The binder covered a largely helical surface of its target, a bacterial response regulatory domain-containing protein. Two target helices and their neighboring loops presented a hydrophobic patch bordered by acidic and basic side chains. All structures and binding effects described here came from computation, not measurement.

Target sequence: MNAPLKKILIIDDDVSILKGISDKFTHEGFLVINAKNGEEGLNVAIKEHPDLIITDILMPKIDGLFFLETLRKDEWGKNARVFIWSNSHNSETIEQAKKFGVIDFLIKSDWEYRDIVNKAKEIIGI

Starting binder sequence: PPDLAREYVEIGVREYRETGEIVAFFRAGLALAEALRDAPPEVQARERARFRELMDEALAELDREQ

Predicted starting complex, target first:
């Protein structure tokens, strides 16, 4: 029997982005879970223990820094693999995200979906 | 005036005691943000920062109870 599919959680409030990147990851053999906001994302992350979390840091209502901070308070979430995929260039926000142990911070305008998938494979080790 | 950040942290604590899930505090923080949506931005920022401080204190206390 083959190993279980690697599980990716993608958190973004843009439905078109969620669909586009999710379709690409699904095509590449990942099990994809979508969340359109931080509460949904946090709930799913704690329940499903994804192999990687890809999140936008500039979500409406509450910023992704609060998501990260809260995630790191959970025993599993303390060491969960997270990378940020966002349009923000604010250096203070990037430094705060690094303090919460994100693997990388990628600017949406600089990266094609293929590049994001390849980055995720590198992080997971596949 | 009432200490909103503390009130909402206490809501998070009660839910956390029932479920053991950290999302209780995230949900309480969202509820605080909604309660403050018409407040001046500096009040919103102050209350959110205070919520995070009180949450850290509450979680530390909850961990010591184990």

In the starting model, the binder's second helix placed Phe26 against target Gly38, Glu39, Leu42, Phe66, Phe67 and Thr70, while its third helix ran past target Phe66, Glu69 and Lys73. A script chose the edits, each time working from the best design so far, and only improvements were carried forward.

## Mutant 1

The predicted effect of I22V and F26Y on binding was favorable, and both were kept. The binder's shorter Val22 left target Ile46 and met Asp74, staying against Thr70 and Lys73. Binder Tyr26 retained the phenylalanine's contacts and also reached target Ile62. Adding a hydroxyl while preserving the ring may have suited this partly polar site, but neither edit was tested alone.

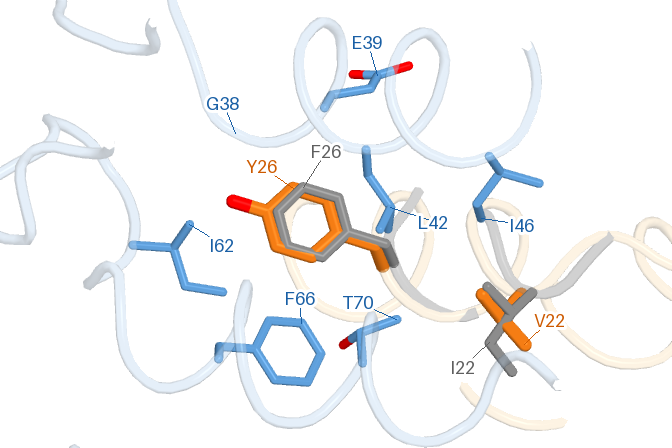
F26Y and I22V near target Glu39, Leu42, Ile46, Phe66 and Thr70, with old side chains in gray, new ones in orange and target residues in blue. Throughout, dashed lines are the polar contacts of just the one model drawn; only those that persist from model to model count as bonds in the text.

## Mutant 2

The mutant with Y26A, L30V and L59A looked like a wash in the predictions and was set aside. Binder Ala26 kept only target Glu39, Val30 moved from target Ile62 to Glu39, and Ala59 stayed against target Lys73. Binder Arg27 also lost its salt bridge to target Glu39. New contacts may have compensated: binder Val22 reached target Leu42 and Ile46, and binder Phe25 met target Thr70.

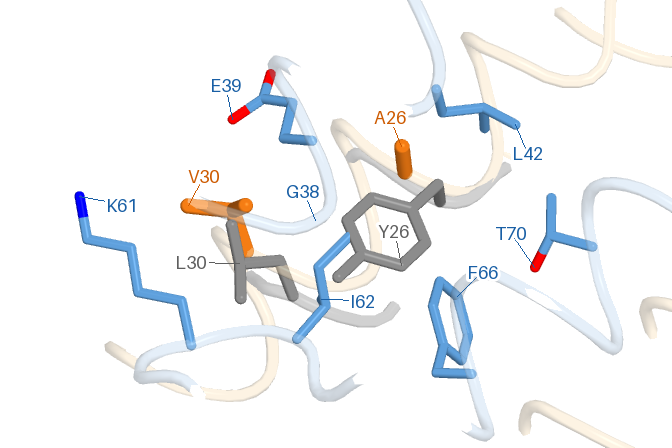
Y26A and L30V near target Glu39, Leu42, Ile62 and Phe66.

## Mutant 3

With L30R, A33R and R52S, predicted binding improved, and this became the best design so far. Binder Arg30 traded the leucine's contact with target Ile62 for a salt bridge to Glu39. Where alanine had grazed target Lys61, binder Arg33 paired with target Asp63 and lay against Phe66. Binder Ser52 replaced a salt bridge to target Glu69 with a hydrogen bond. Long, positive side chains plausibly suited the patch's acidic border.

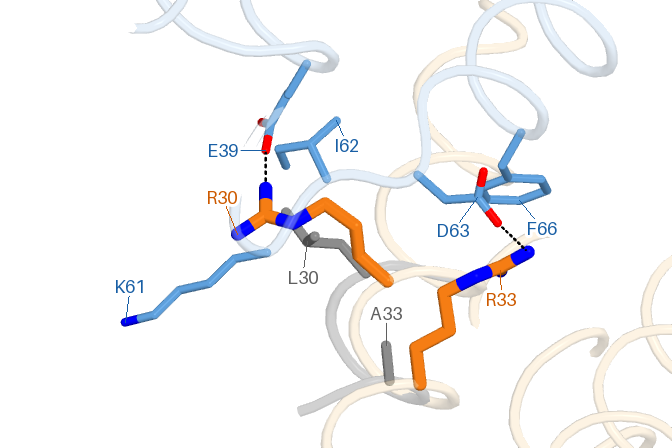
L30R and A33R near target Glu39, Ile62, Asp63 and Phe66.

## Mutant 4

With E21D and M55L included, the binder was expected to underperform the best design so far. Binder Asp21, in a loop, only skimmed target Asn43 and Lys47. Binder Leu55 touched target Lys73 instead of Glu69, suggesting that a branched side chain fitted less well than flexible methionine.

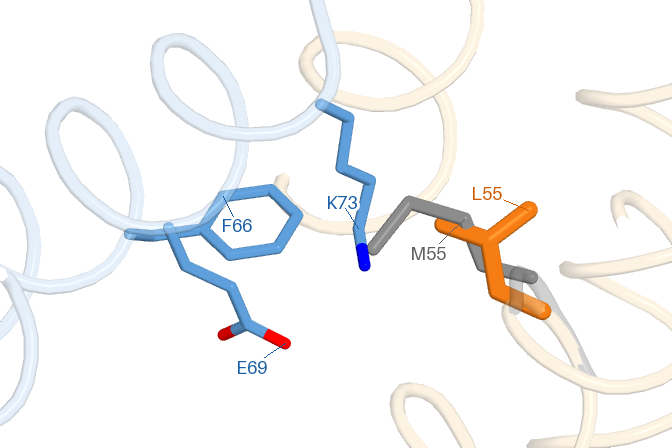
M55L near target Phe66, Glu69 and Lys73.

## Mutant 5

In a word, the prediction for Y26L, R30K and L59A was worse, and by a wide margin. The complex could not be modelled with confidence. The edits removed the binder's central ring, the arginine paired with target Glu39 and some bulk beside target Lys73. Since mutant 2 had tolerated alanine at binder positions 26 and 59, lost bulk alone seemed an incomplete explanation.

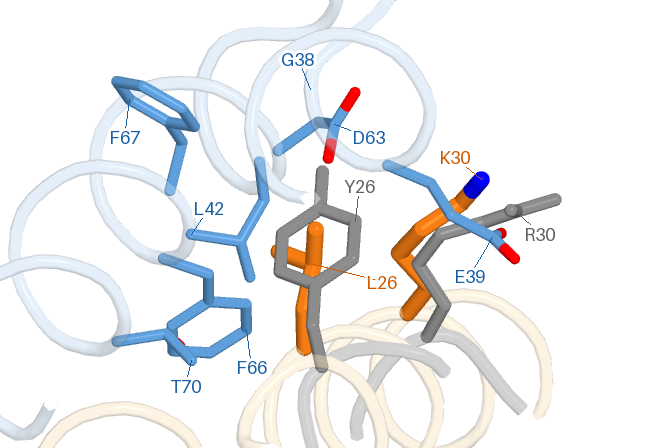
Y26L and R30K near target Glu39, Leu42, Asp63 and Phe66.

## Mutant 6

The computed effect of R27K, R33H and R48H was detrimental. Binder Lys27 still touched target Glu39 but formed no salt bridge. Binder His33 gave up target Asp63 and Phe66 for Ile62, which binder His48 also reached. These new contacts apparently did not repay the lost charge pairs.

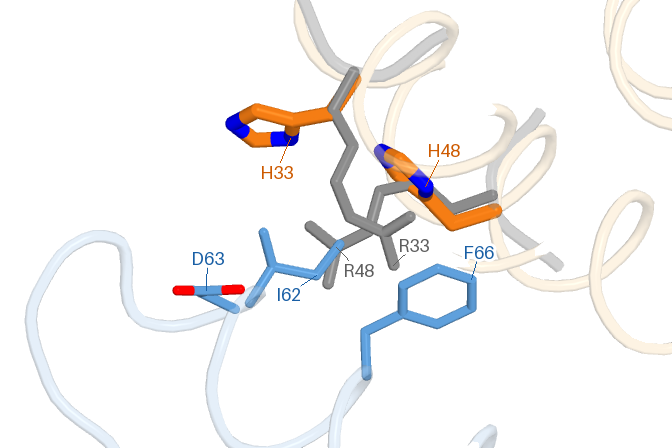
R33H and R48H near target Ile62, Asp63 and Phe66.

## Mutant 7

The mutant with E21D, L32H and D63R looked like an improvement in the predictions, and all three edits were carried forward. Binder Arg63 hydrogen-bonded to the backbone of target Lys73, whereas the aspartate, unable to donate such a bond, had made no lasting contact. Binder Asp56 also no longer sat near the like charge of target Glu69. With binder Asp21 only brushing the target and His32 away from it, Arg63 was the likeliest contributor.

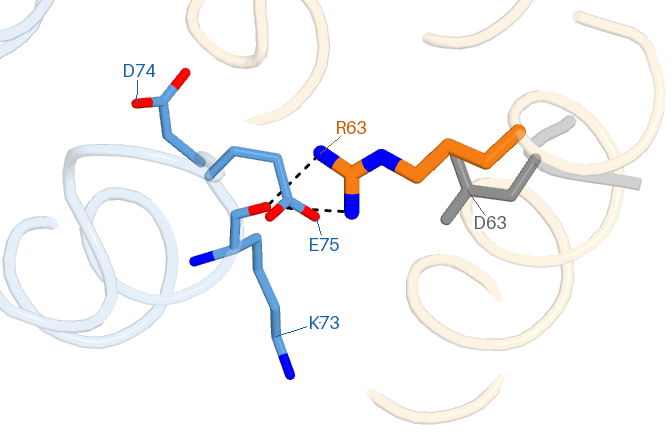
D63R near target Lys73, Asp74 and Glu75.

## Mutant 8

With R33Y, F51Q and R63D, predicted binding weakened sharply. Binder Tyr33 lay against target Ile62 and Phe66 but lost the salt bridge to Asp63. Polar Gln51 on the binder abandoned target Phe66, and restoring the binder's Asp63 removed the bond to target Lys73. The cost could not be divided among these losses.

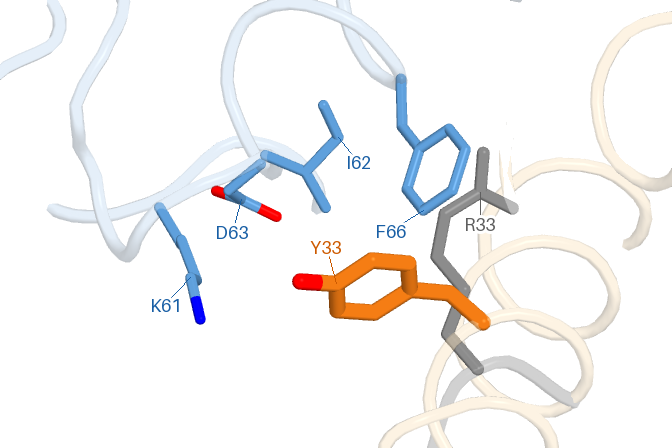
R33Y near target Ile62, Asp63 and Phe66.

## Mutant 9

As long as R30Y and R33D were included, the binder was expected to trail the best design so far. In that design, binder Arg30 now hydrogen-bonded to the backbone of target Lys61 and touched Phe66; Tyr30 merely rested against target Lys61 and Ile62. Binder Asp33 touched target Ile62 and, being negative, could not replace the salt bridge to target Asp63.

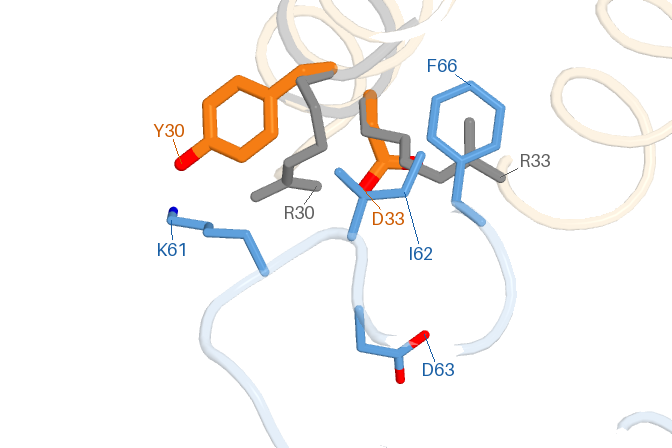
R30Y and R33D near target Lys61, Ile62, Asp63 and Phe66.

## Mutant 10

Put briefly, F51V and D56R were predicted to be much worse. Binder Val51 still touched target Phe66, though with a smaller side chain. Binder Arg56 lost the aspartate's salt bridge to target Lys73, and binder Arg63 lost its bond to that residue's backbone. A positive charge was probably ill suited to a position facing lysine.

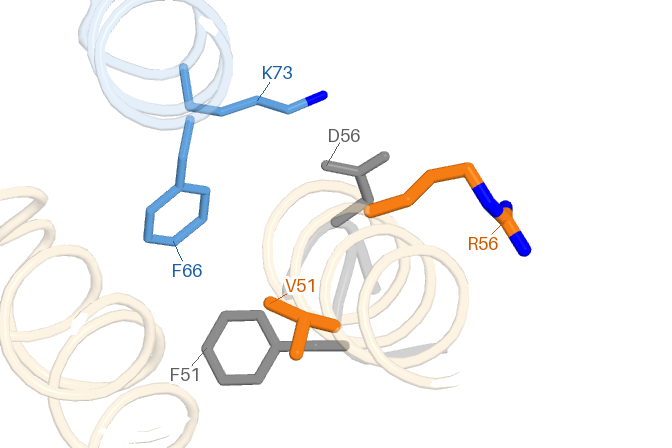
F51V and D56R near target Phe66 and Lys73.

## Mutant 11

The predicted effect of V22Y, Y26K and R27H was strongly detrimental, and no reliable binding arrangement emerged. Possible causes were crowding where binder Val22 had met target Thr70, a charge introduced into the hydrophobic patch, and removal of the arginine paired with target Glu39.

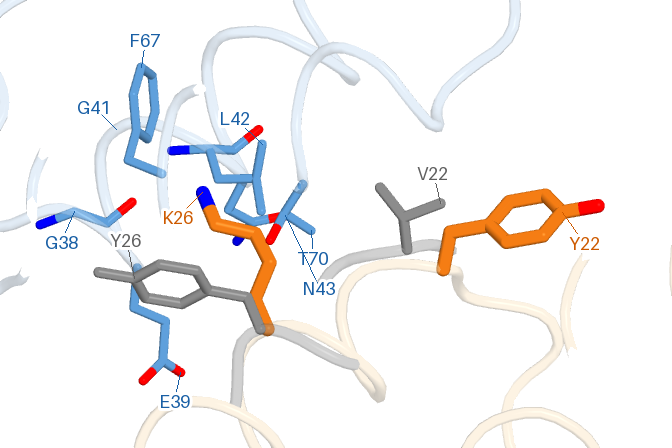
Y26K and V22Y, laid onto the earlier design's pose, near target Glu39, Leu42, Phe67 and Thr70.

## Mutant 12

The mutant with Y26W, R30L and R63K looked like a long step backward in the predictions. Binder Trp26 kept most of the tyrosine's contacts, exchanging target Thr70 for Ile62. Binder Leu30 and Lys63 only grazed target Phe66 and Lys73, respectively, and the arginines' hydrogen bonds to the target backbone disappeared. Positive charge alone seemed insufficient at binder position 63.

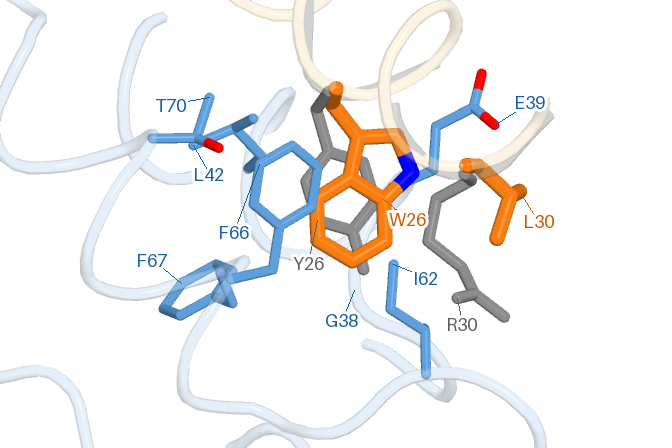
Y26W and R30L near target Leu42, Ile62, Phe66 and Thr70.

## Mutant 13

With V22Q, V23E and R63K, predicted binding fell steeply, and the binder's placement was uncertain. Binder Val22 had touched target Thr70, Lys73 and Asp74, and binder Val23 had covered target Leu42 and Asn43. Making both polar may have spoiled this close fit, while the arginine bonded to target Lys73 was also gone.

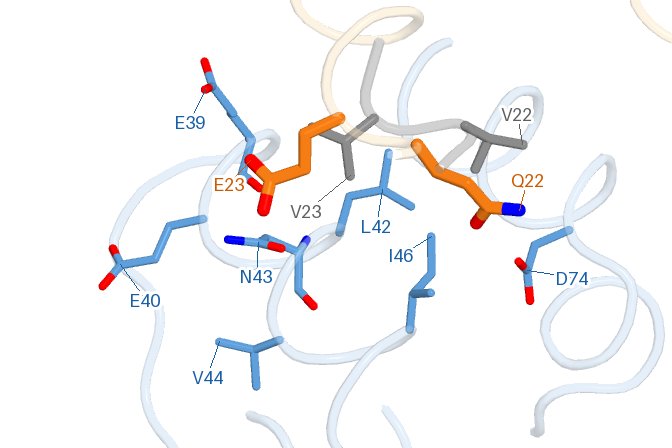
V23E and V22Q, laid onto the earlier design's pose, near target Glu39, Leu42, Asn43 and Asp74.

## Mutant 14

With V23E, R27H and G29M included, the binder was expected to fall far below the best design so far. No trustworthy complex was obtained. Binder Glu23 may have been repelled by target Glu39, which also lost its arginine partner, and binder Met29 added bulk where glycine had skimmed target Phe66.

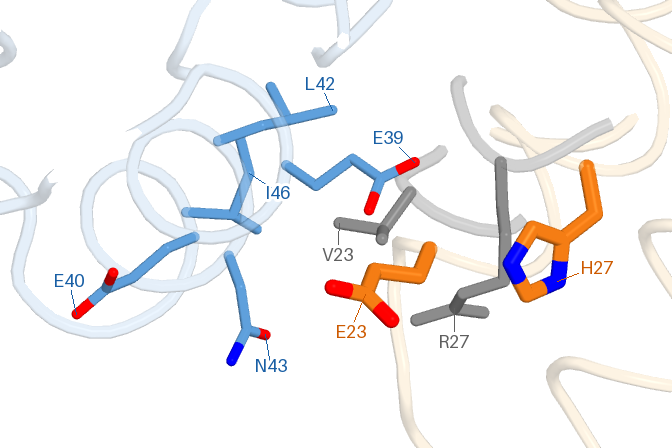
V23E and R27H near target Glu39, Glu40, Leu42 and Asn43.

## Mutant 15

The short verdict on V23A, F51W and R63N was much worse predicted binding. The binder's smaller Ala23 kept target Asn43 but lost Leu42, its Trp51 stayed on target Phe66, and its Asn63 no longer reached target Lys73. Binder Val22 and Met55 also lost contacts, suggesting a wider shift in fit.

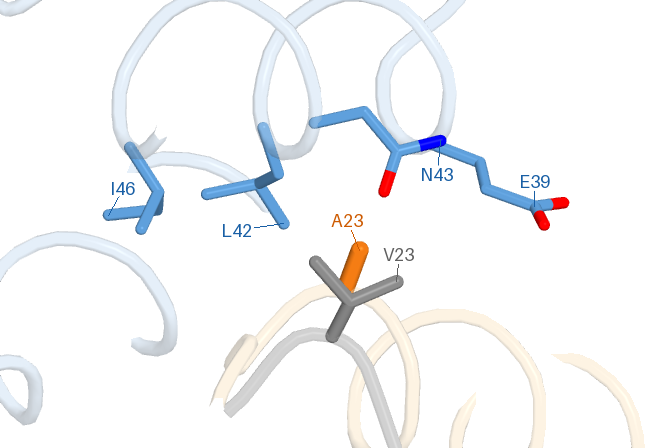
V23A near target Glu39, Leu42, Asn43 and Ile46.

## Mutant 16

The computed effect of V22K, F51R and R63I was severely detrimental, leaving no dependable model of the complex. Positive charges replaced the binder's hydrophobic contacts with target Lys73 and Phe66, and isoleucine's side chain could not donate a hydrogen bond. Any of these might have contributed.

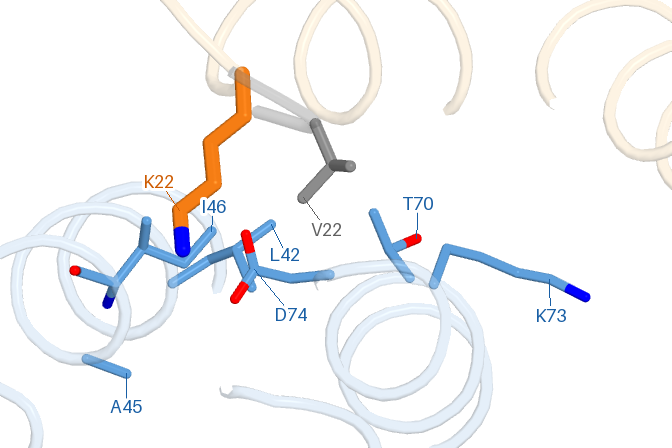
V22K, laid onto the earlier design's pose, near target Ile46, Thr70, Lys73 and Asp74.

## Mutant 17

The mutant with V22P and L59Y looked like a major setback in the predictions. Binder Pro22 touched only target Ile46, giving up Thr70, Lys73 and Asp74, while binder Tyr59 remained against target Lys73. Proline's constrained backbone may have altered how the start of the second helix sat.

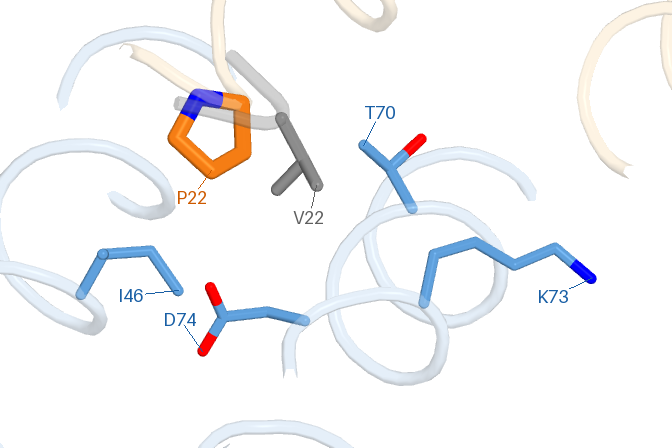
V22P near target Ile46, Thr70, Lys73 and Asp74.

## Mutant 18

With R30F, S52H and D56S, predicted binding weakened greatly. Binder Phe30 rested against target Lys61 and Ile62 without the backbone hydrogen bond. Binder His52 preserved the bond to target Glu69, but binder Ser56 offered target Lys73 only a hydrogen bond in place of a salt bridge. Removing both charged side chains probably mattered.

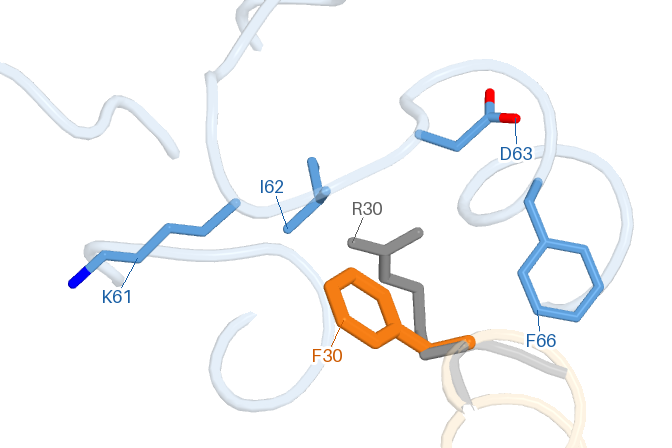
R30F near target Lys61, Ile62, Asp63 and Phe66.

## Mutant 19

As long as V22L, M55L and L59F were included, the binder was expected to lag far behind the best design so far. Binder Leu22 and Tyr26 both lost target Thr70. Binder Leu55 lost target Glu69, as in mutant 4, while binder Phe59 stayed on target Lys73. Although every edit was hydrophobic, the new shapes apparently fitted poorly.

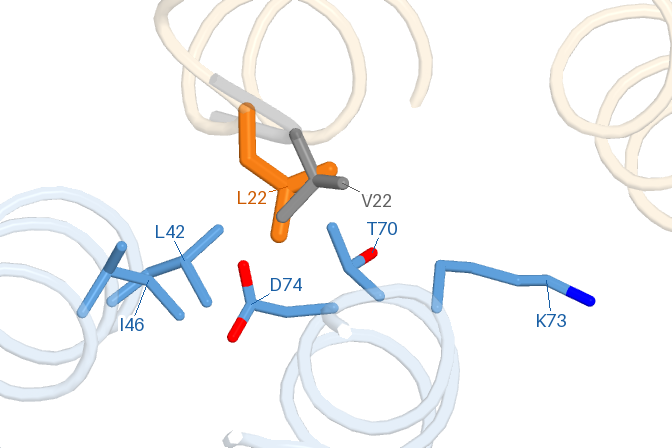
V22L near target Leu42, Thr70, Lys73 and Asp74.

## The final design

Mutant 7 was the best overall, combining E21D, I22V, F26Y, L30R, L32H, A33R, R52S and D63R. Its interface was modelled with confidence, and it was predicted to bind far better than the start.

Final binder sequence: PPDLAREYVEIGVREYRETGDVVAFYRAGRAHREALRDAPPEVQARERARFSELMDEALAELRREQ

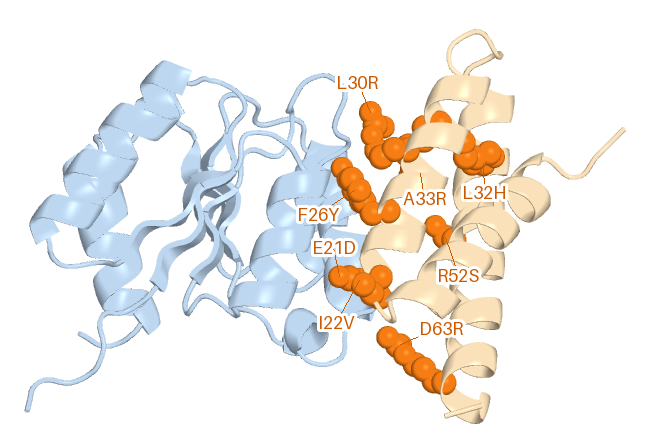
The final complex, with the target in pale blue, the binder in pale orange and side chains that differ from the start as orange spheres.

Because edits always came in groups, preferences at single positions remained inferences. At the center, the predictions favored compact valines at binder positions 22 and 23, against target Thr70 and Leu42, with Phe51 against target Phe66. Binder Tyr26 spanned the hydrophobic patch, although one mutant tolerated alanine there.

Around the border, the predictions favored arginines at binder positions 27 and 33 to pair with target Glu39 and Asp63, and at 30 and 63 to bond to the backbone of target Lys61 and Lys73. Binder Ser52 and Met55 suited target Glu69, while acidic Asp56 and nonpolar Leu59 suited target Lys73.

The predictions argued against polar or bulkier residues at binder positions 22 and 23, proline at 22, polar residues at 51, leucine at 55 and loss of the negative charge at 56. Every mutant that replaced one of those four arginines, even with lysine, was predicted to bind less well.